Design review of an antibody Fv against an H-NS-like protein from Acidithiobacillus

The starting design was an antibody Fv seated over a loop and the neighboring helices of its target, an Acidithiobacillus protein containing a histone-like H-NS C-terminal domain. All structures and binding outcomes here were computed, and none was checked by experiment.

Target sequence: MSILQELEAAKKAKEAADKRVEELLKQAKEEGLAEIRRIVEDLGLTAKDLLKLVPSEPQKMHRVRKSPAFWYQHPTDPNLVWKGAGPKPAWFKALSEEAQQACKIAAG

Starting design: VH: EVQLQQSGGELAKPGASVKMSCKSSGYSFTKSFFHWAKQAAGAGLEWIGYIYPESGNAAYNAAFKGKATLAADKSSSTAYMAAAALTSEDSAVYYCARVYGSRIEYWGQGTTLTVSS VL: DVLMTQAPLTLPVSLGDQASISCRSSQAFGDSEIKKLLEWYLQKPGQSPALLIYKASNRASGVPDRFSGSGSGTDFTLKISRVEAEDLGVYYCFQGLSFPLTFGGGTKLEIK

Numbering runs sequentially along each chain rather than following an antibody scheme. Residues marked heavy or light belong to the binder, as do all edits.

The target's loop from His74 to Asn79 lay between the two chains. Heavy Phe33, His35 and Tyr50 surrounded target Pro75, while heavy Val99, Arg103 and Ile104 met Thr76. Light Gly96 hydrogen-bonded to target His74, light Leu37 rested against His74, Asp77 and Leu80, and light Lys55 formed a salt bridge with Asp77. Beyond the loop, light Phe99 covered the target's Ala94 to Ser96 and Ala99. Heavy CDR-H2 and the adjoining framework followed the helix bearing target Glu98, Ala99 and Ala102. Each trial was compared with the baseline, meaning the best design up to that point.

Trial 1 combined heavy G26E and light K36R. In terms of predicted binding, the pair was an improvement over the baseline. Light Lys36, in CDR-L1, had made no steady contact, but the arginine formed a salt bridge with target Asp77 and lay against Leu80. Light Lys55 gave up its own bridge to Asp77, and light Phe94 came against Thr76. Heavy position 26 stayed clear of the target either way. Arginine, whose broad charged tip pairs well with a carboxylate, was the likelier contributor, though it was not tested alone. Both edits were carried forward.

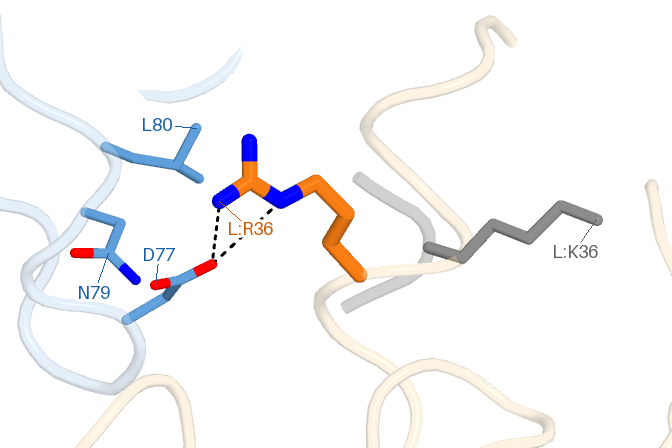
Light K36R beside target Asp77, Asn79 and Leu80, with the old side chain in gray, the new one in orange and target residues in blue. Throughout, dashed lines are the polar contacts of just the one model drawn; the discussion ignores those that don't recur across predictions.

Trial 2 made the edit heavy Y50I. With it applied, binding was predicted to be reduced. The CDR-H2 tyrosine had spanned target Pro75, Ala99 and Ala102 and hydrogen-bonded to the Ala99 backbone, whereas isoleucine reached only Pro75. Heavy Tyr60 also lost its backbone bond to Glu98, and light Arg36 left Leu80 and ceded Asp77 to light Lys55. New packing by heavy Phe33 and light Phe99 evidently did not compensate. The position seemed to need the length and hydroxyl that let tyrosine link loop and helix, and Tyr50 was retained.

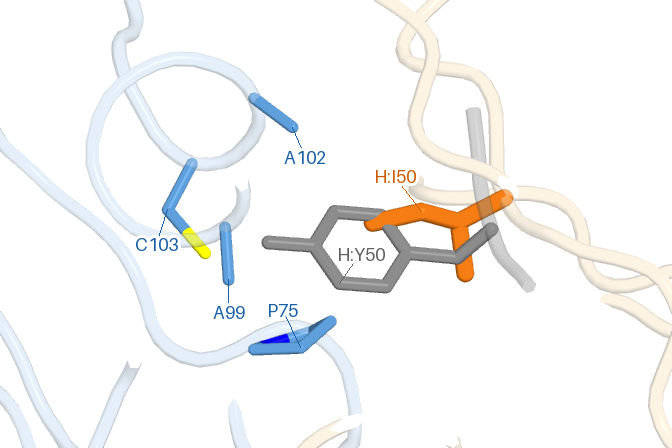
Heavy Y50I with target Pro75, Ala99, Ala102 and Cys103.

Trial 3 made the edit light L101F. For this variant, predicted affinity rose relative to the baseline. The CDR-L3 leucine had only grazed target Thr76, while phenylalanine packed against Pro75, Thr76 and Leu95. The larger ring probably filled a mostly nonpolar space that leucine had left open. As the only change, it could be credited with the gain, and it joined the baseline.

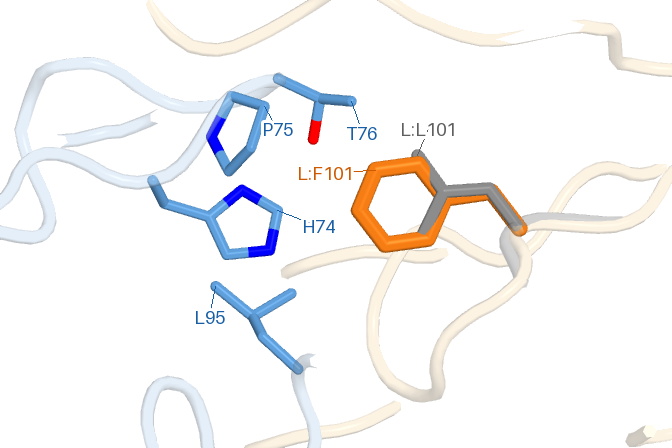
Light L101F with target His74, Pro75, Thr76 and Leu95, the old binder overlaid on the new pose.

Trial 4 combined heavy E54D with light F94S and F101Y. Set against the baseline, its modelled binding was judged far worse. Light Ser94 lost the contact that phenylalanine had made with target Thr76, and light Tyr101 kept Pro75 and Thr76 but no longer met Leu95. Light Arg36 again released Asp77 and Leu80, although light Lys55 bridged to Asp77 and heavy Asn57 bonded to the Gln101 backbone. Heavy position 54 only brushed Ala106 in either form. Thinner nonpolar packing around the loop was a plausible cause, but the blame could not be divided among the edits. None was kept.

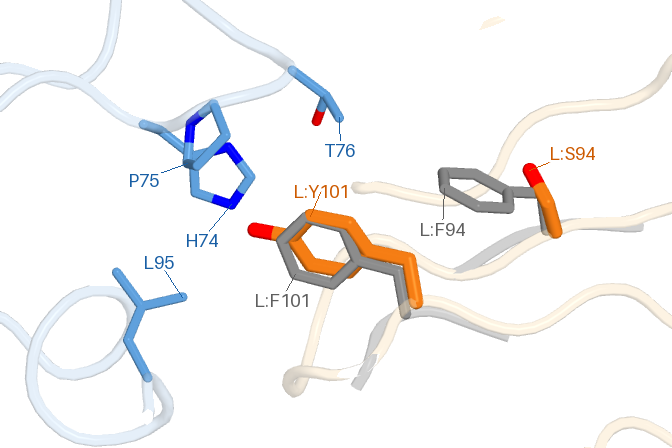
Light F101Y and F94S with target His74, Pro75, Thr76 and Leu95.

Trial 5 paired heavy G101R with light F99K. For predicted binding, this was a large step backward from the baseline. The variant could not be placed reliably on the target, so only the old contacts offered clues. Light Phe99 had packed against target Leu95, Ser96 and Ala99, with a backbone hydrogen bond to Ala94, and a flexible, charged lysine would be a poor substitute on that surface. Heavy Gly101 had sat at the edge of Asp77 and Pro78, where arginine might have crowded the loop. Either edit could have been responsible, and both were dropped.

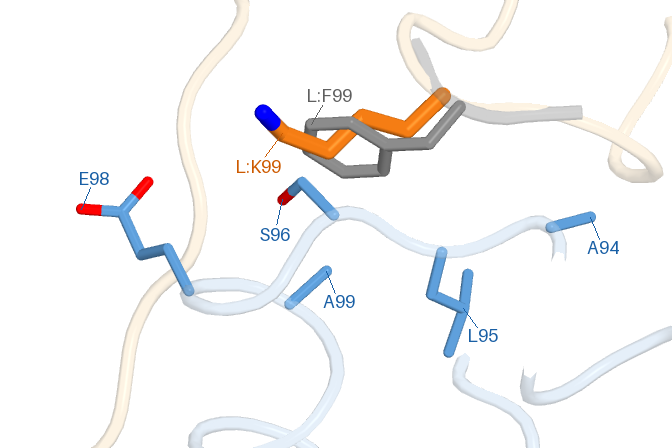
Light F99K with target Ala94, Leu95, Ser96, Glu98 and Ala99, the variant overlaid on the earlier design's pose.

Trial 6 paired heavy Y100G with light L97F. With these applied, binding was expected to be enhanced. Light Leu97, in CDR-L3, had touched only target Trp91, and phenylalanine extended that contact to Ala90 and Ala94. Small alanine side chains leave a helix face open to a flat ring, which may explain the gain. Heavy position 100 had no steady contact before or after, though glycine could have acted indirectly on the shape of CDR-H3. Both edits entered the baseline.

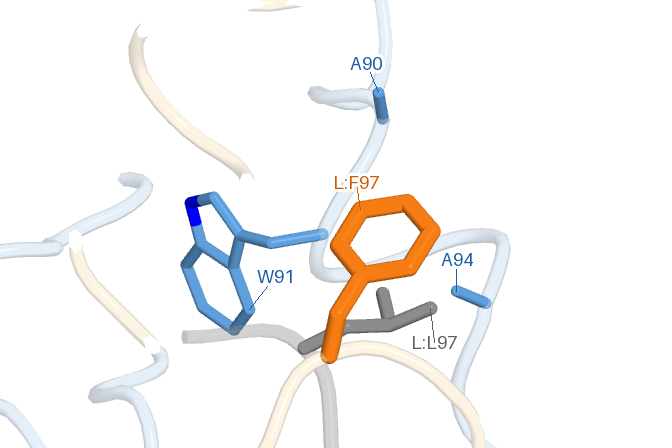
Light L97F with target Ala90, Trp91 and Ala94.

Trial 7 combined heavy Y50L and A59V. Computed affinity for the target fell relative to the baseline. Like isoleucine before it, heavy Leu50 held only target Pro75, giving up Ala102 and both the packing and the hydrogen bond at Ala99. Heavy Val59 added Ala102 to alanine's contacts with Glu98 and Ala99, and heavy Asn57 bonded to the Gln101 backbone. However, heavy Tyr60 lost its bond to Glu98, heavy Ser102 left Asp77, and light Phe99 left Ser96. The resemblance to trial 2 pointed to the missing tyrosine, leaving the valine's own effect unknown. The baseline stood.

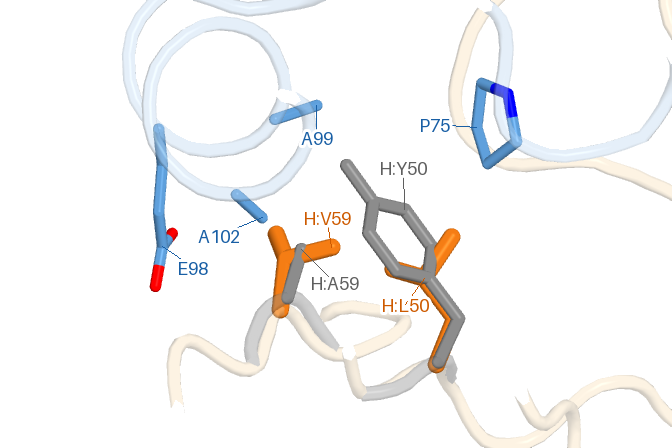
Heavy Y50L and A59V with target Pro75, Glu98, Ala99 and Ala102, the old binder overlaid on the new pose.

Trial 8 combined heavy E26G and Y27R. Compared with the baseline, its predicted binding was judged about equivalent. Neither CDR-H1 position made steady contact with the target before or after. Since the glutamate from trial 1 was removed at no evident cost, the result supported light Arg36 as the source of that earlier gain. The edits were not adopted.

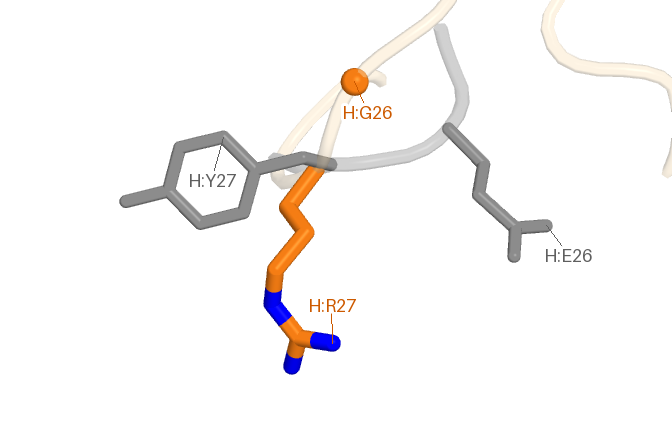
Heavy Y27R and E26G, the old binder overlaid on the new pose, with no target residue close enough to be drawn.

Trial 9 combined heavy H35F and Y50D. In modelled binding, the pair fell far behind the baseline. No trustworthy pose emerged. Heavy His35 had packed on target Pro75 and hydrogen-bonded to its backbone, a bond that a phenylalanine side chain cannot make. Aspartate at heavy 50 put a short, charged group where a ring had covered Pro75, Ala99 and Ala102. Disturbing both of these partners of the proline probably undid the center of the interface, and both edits were discarded.

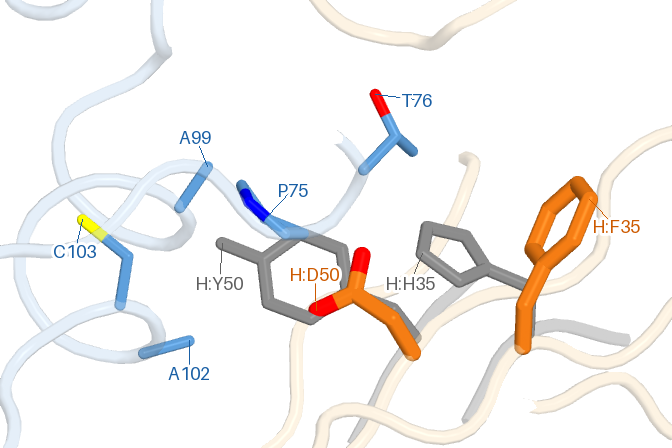
Heavy Y50D and H35F with target Pro75, Thr76, Ala99, Ala102 and Cys103.

Trial 10 combined heavy Y27I and S102N. With both in place, binding was predicted to be roughly maintained. Heavy position 27 remained away from the target, and heavy Asn102, in CDR-H3, rested against target Asp77 as serine had. Light Phe94 lost its contact with Thr76 without an apparent penalty. Exchanging one small, neutral polar side chain for another seemed to add nothing, and the baseline was unchanged.

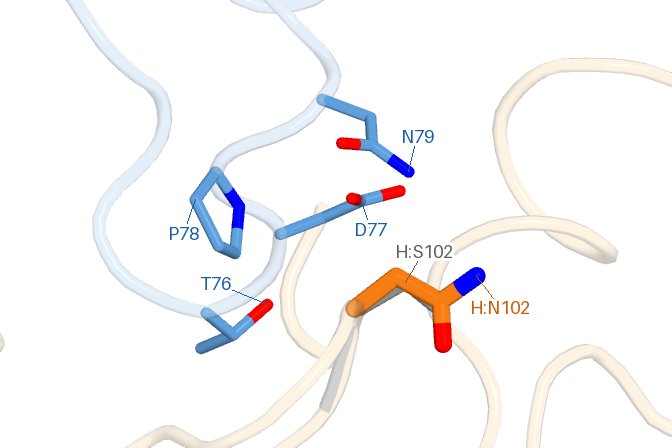
Heavy S102N with target Thr76, Asp77, Pro78 and Asn79.

Trial 11 combined heavy S102D and R103T with light I34F. For this variant, expected affinity rose above the baseline's. Heavy Asp102 hydrogen-bonded to target Asn79 instead of resting on Asp77, and the backbone of heavy Gly101 also bonded to Asn79. Heavy Thr103 gave up arginine's backbone bond to Thr76 and only skimmed Thr76 and Pro78. Heavy Phe33 gained Ile105, while light position 34 had no steady contact in either form. CDR-H3 appeared to have traded its bond to Thr76 for a better hold on Asn79, whose amide can donate a hydrogen bond to a carboxylate. No edit was isolated, and all three were carried forward.

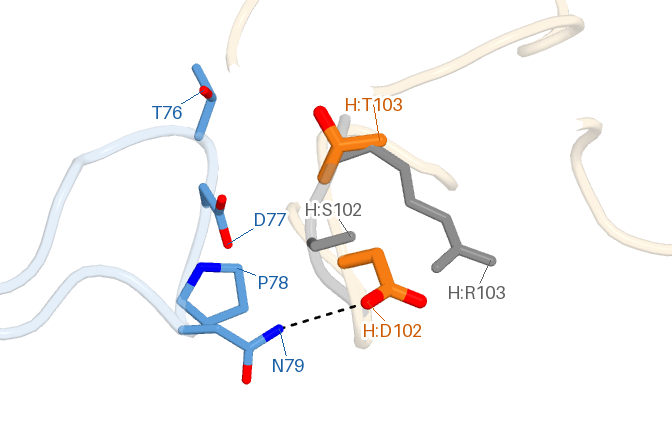
Heavy S102D and R103T with target Thr76, Asp77, Pro78 and Asn79.

Trial 12 combined heavy F33Y and T103R. Measured against the baseline only in computation, its binding was judged worse. Heavy Tyr33 hydrogen-bonded to target Gln73 and packed on Gln73, His74 and Pro75, but lacked phenylalanine's contacts with Cys103 and Ile105. Heavy Arg103 restored the backbone bond to Thr76, yet the bonds to Asn79 disappeared and heavy Asp102 moved against the like-charged Asp77. Light Phe101 also lost a contact it had acquired with His74. This suggested that Asp102 was useful only when CDR-H3 directed it toward Asn79. Neither edit was kept.

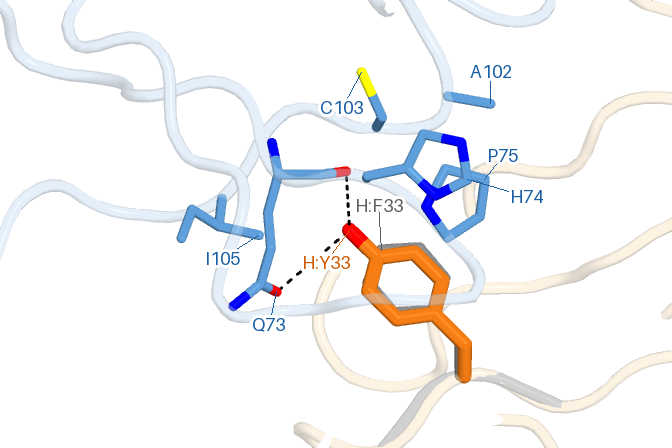
Heavy F33Y with target Gln73, His74, Pro75, Ala102, Cys103 and Ile105, the old binder overlaid on the new pose.

Trial 13 combined heavy Y52D and N57L with light F101Y. In terms of predicted binding, this was a major setback from the baseline. The variant found no dependable position on the target. Heavy Tyr52 had packed on target Ile105, a poor partner for aspartate, and heavy Asn57 had rested on Ala102. Light Phe101 had sat among His74, Pro75, Thr76 and Leu95, where an added hydroxyl might not fit. F101Y had also been part of the steep loss in trial 4, which made it suspect without isolating it. All three edits were dropped.

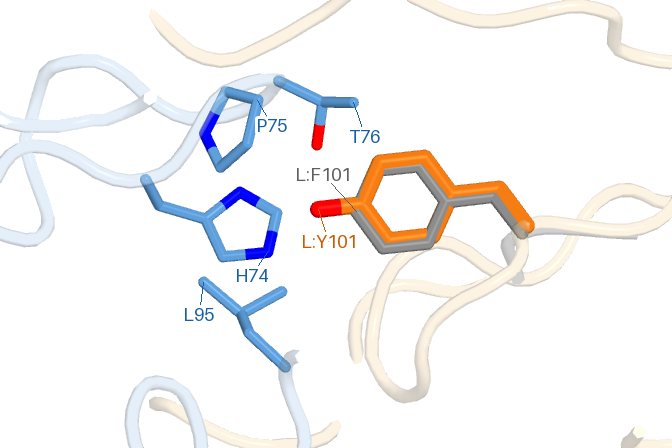
Light F101Y with target His74, Pro75, Thr76 and Leu95, the variant overlaid on the earlier design's pose.

Trial 14 made the edit light K55R. With it applied, modelled binding was essentially maintained. The CDR-L2 lysine had only brushed target Asp77, and arginine made similarly marginal contact with Asp77 and Asn79. With light Arg36 already paired to Asp77, a second arginine probably had little to add. Lys55 stayed.

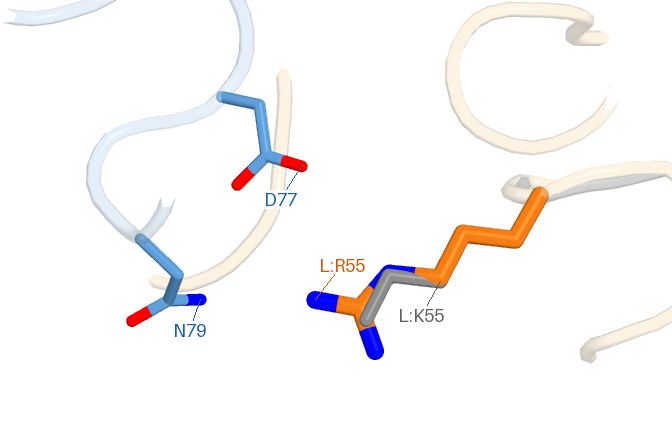
Light K55R with target Asp77 and Asn79, the old binder overlaid on the new pose.

Trial 15 combined heavy F33Y, D102S and T103R. Predicted affinity fell relative to the baseline. Heavy Tyr33 hydrogen-bonded to the backbones of target Gln73 and Cys103 but again lost the packing on Cys103 and Ile105. Heavy Ser102 returned to Asp77 and heavy Arg103 to Thr76, the bonds to Asn79 vanished, and light Phe101 left His74. A loss without Asp102 suggested that charge repulsion was not the whole explanation for trial 12. The shared loss of the Asn79 bonds and nonpolar packing fitted both results, although F33Y and T103R were never separated. The edits were not retained.

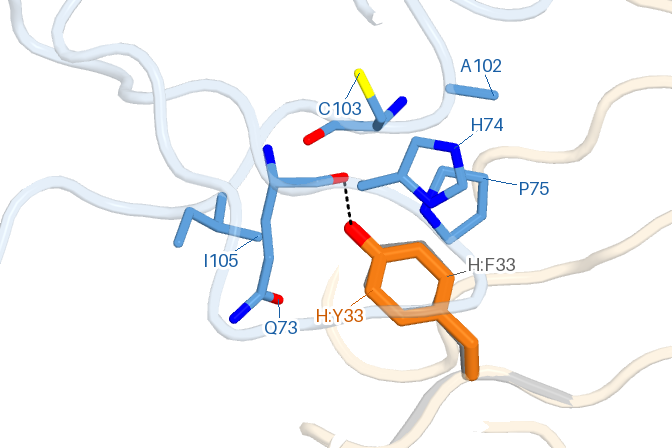
Heavy F33Y with target Gln73, His74, Pro75, Ala102, Cys103 and Ile105, the old binder overlaid on the new pose.

The best design overall came from trial 11. It carried heavy G26E, Y100G, S102D and R103T, and light I34F, K36R, L97F and L101F. Its predicted binding was far better than the starting design's, and its interface was modelled with confidence.

Final design: VH: EVQLQQSGGELAKPGASVKMSCKSSEYSFTKSFFHWAKQAAGAGLEWIGYIYPESGNAAYNAAFKGKATLAADKSSSTAYMAAAALTSEDSAVYYCARVGGDTIEYWGQGTTLTVSS VL: DVLMTQAPLTLPVSLGDQASISCRSSQAFGDSEFKRLLEWYLQKPGQSPALLIYKASNRASGVPDRFSGSGSGTDFTLKISRVEAEDLGVYYCFQGFSFPFTFGGGTKLEIK

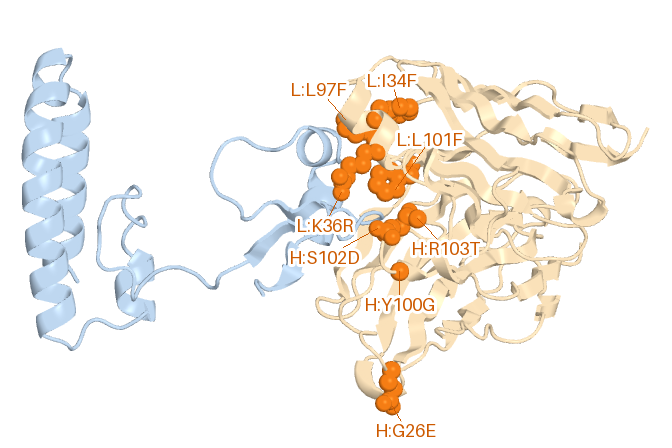
The whole final complex, with the target in pale blue, the binder in pale orange and the side chains that differ from the start as orange spheres.

Taken together, the predictions favored an aromatic enclosure around target Pro75 and Thr76. The clearest evidence was for phenylalanine at light 101, which also reached Leu95, and tyrosine at heavy 50, which linked Pro75 to the helix at Ala99 and Ala102. Evidence from combined edits supported histidine at heavy 35 for the Pro75 backbone, phenylalanine at light 97 and 99 for the surface from Ala90 to Ala99, and rings at heavy 33 and 52 for Ile105. At the polar end of the loop, the predictions favored arginine at light 36 for target Asp77, and aspartate with threonine at heavy 102 and 103 for engaging Asn79. Heavy Tyr60 and Lys65, never edited, held target Glu98.

The predictions disfavored shorter side chains at heavy 50, along with variants that put charges in place of the packing rings, added hydroxyls at heavy 33 or light 101, or left an acid facing target Asp77, though most of these changes came in combination. The edits tried at heavy 26 and 27 and at light 55 made little apparent difference.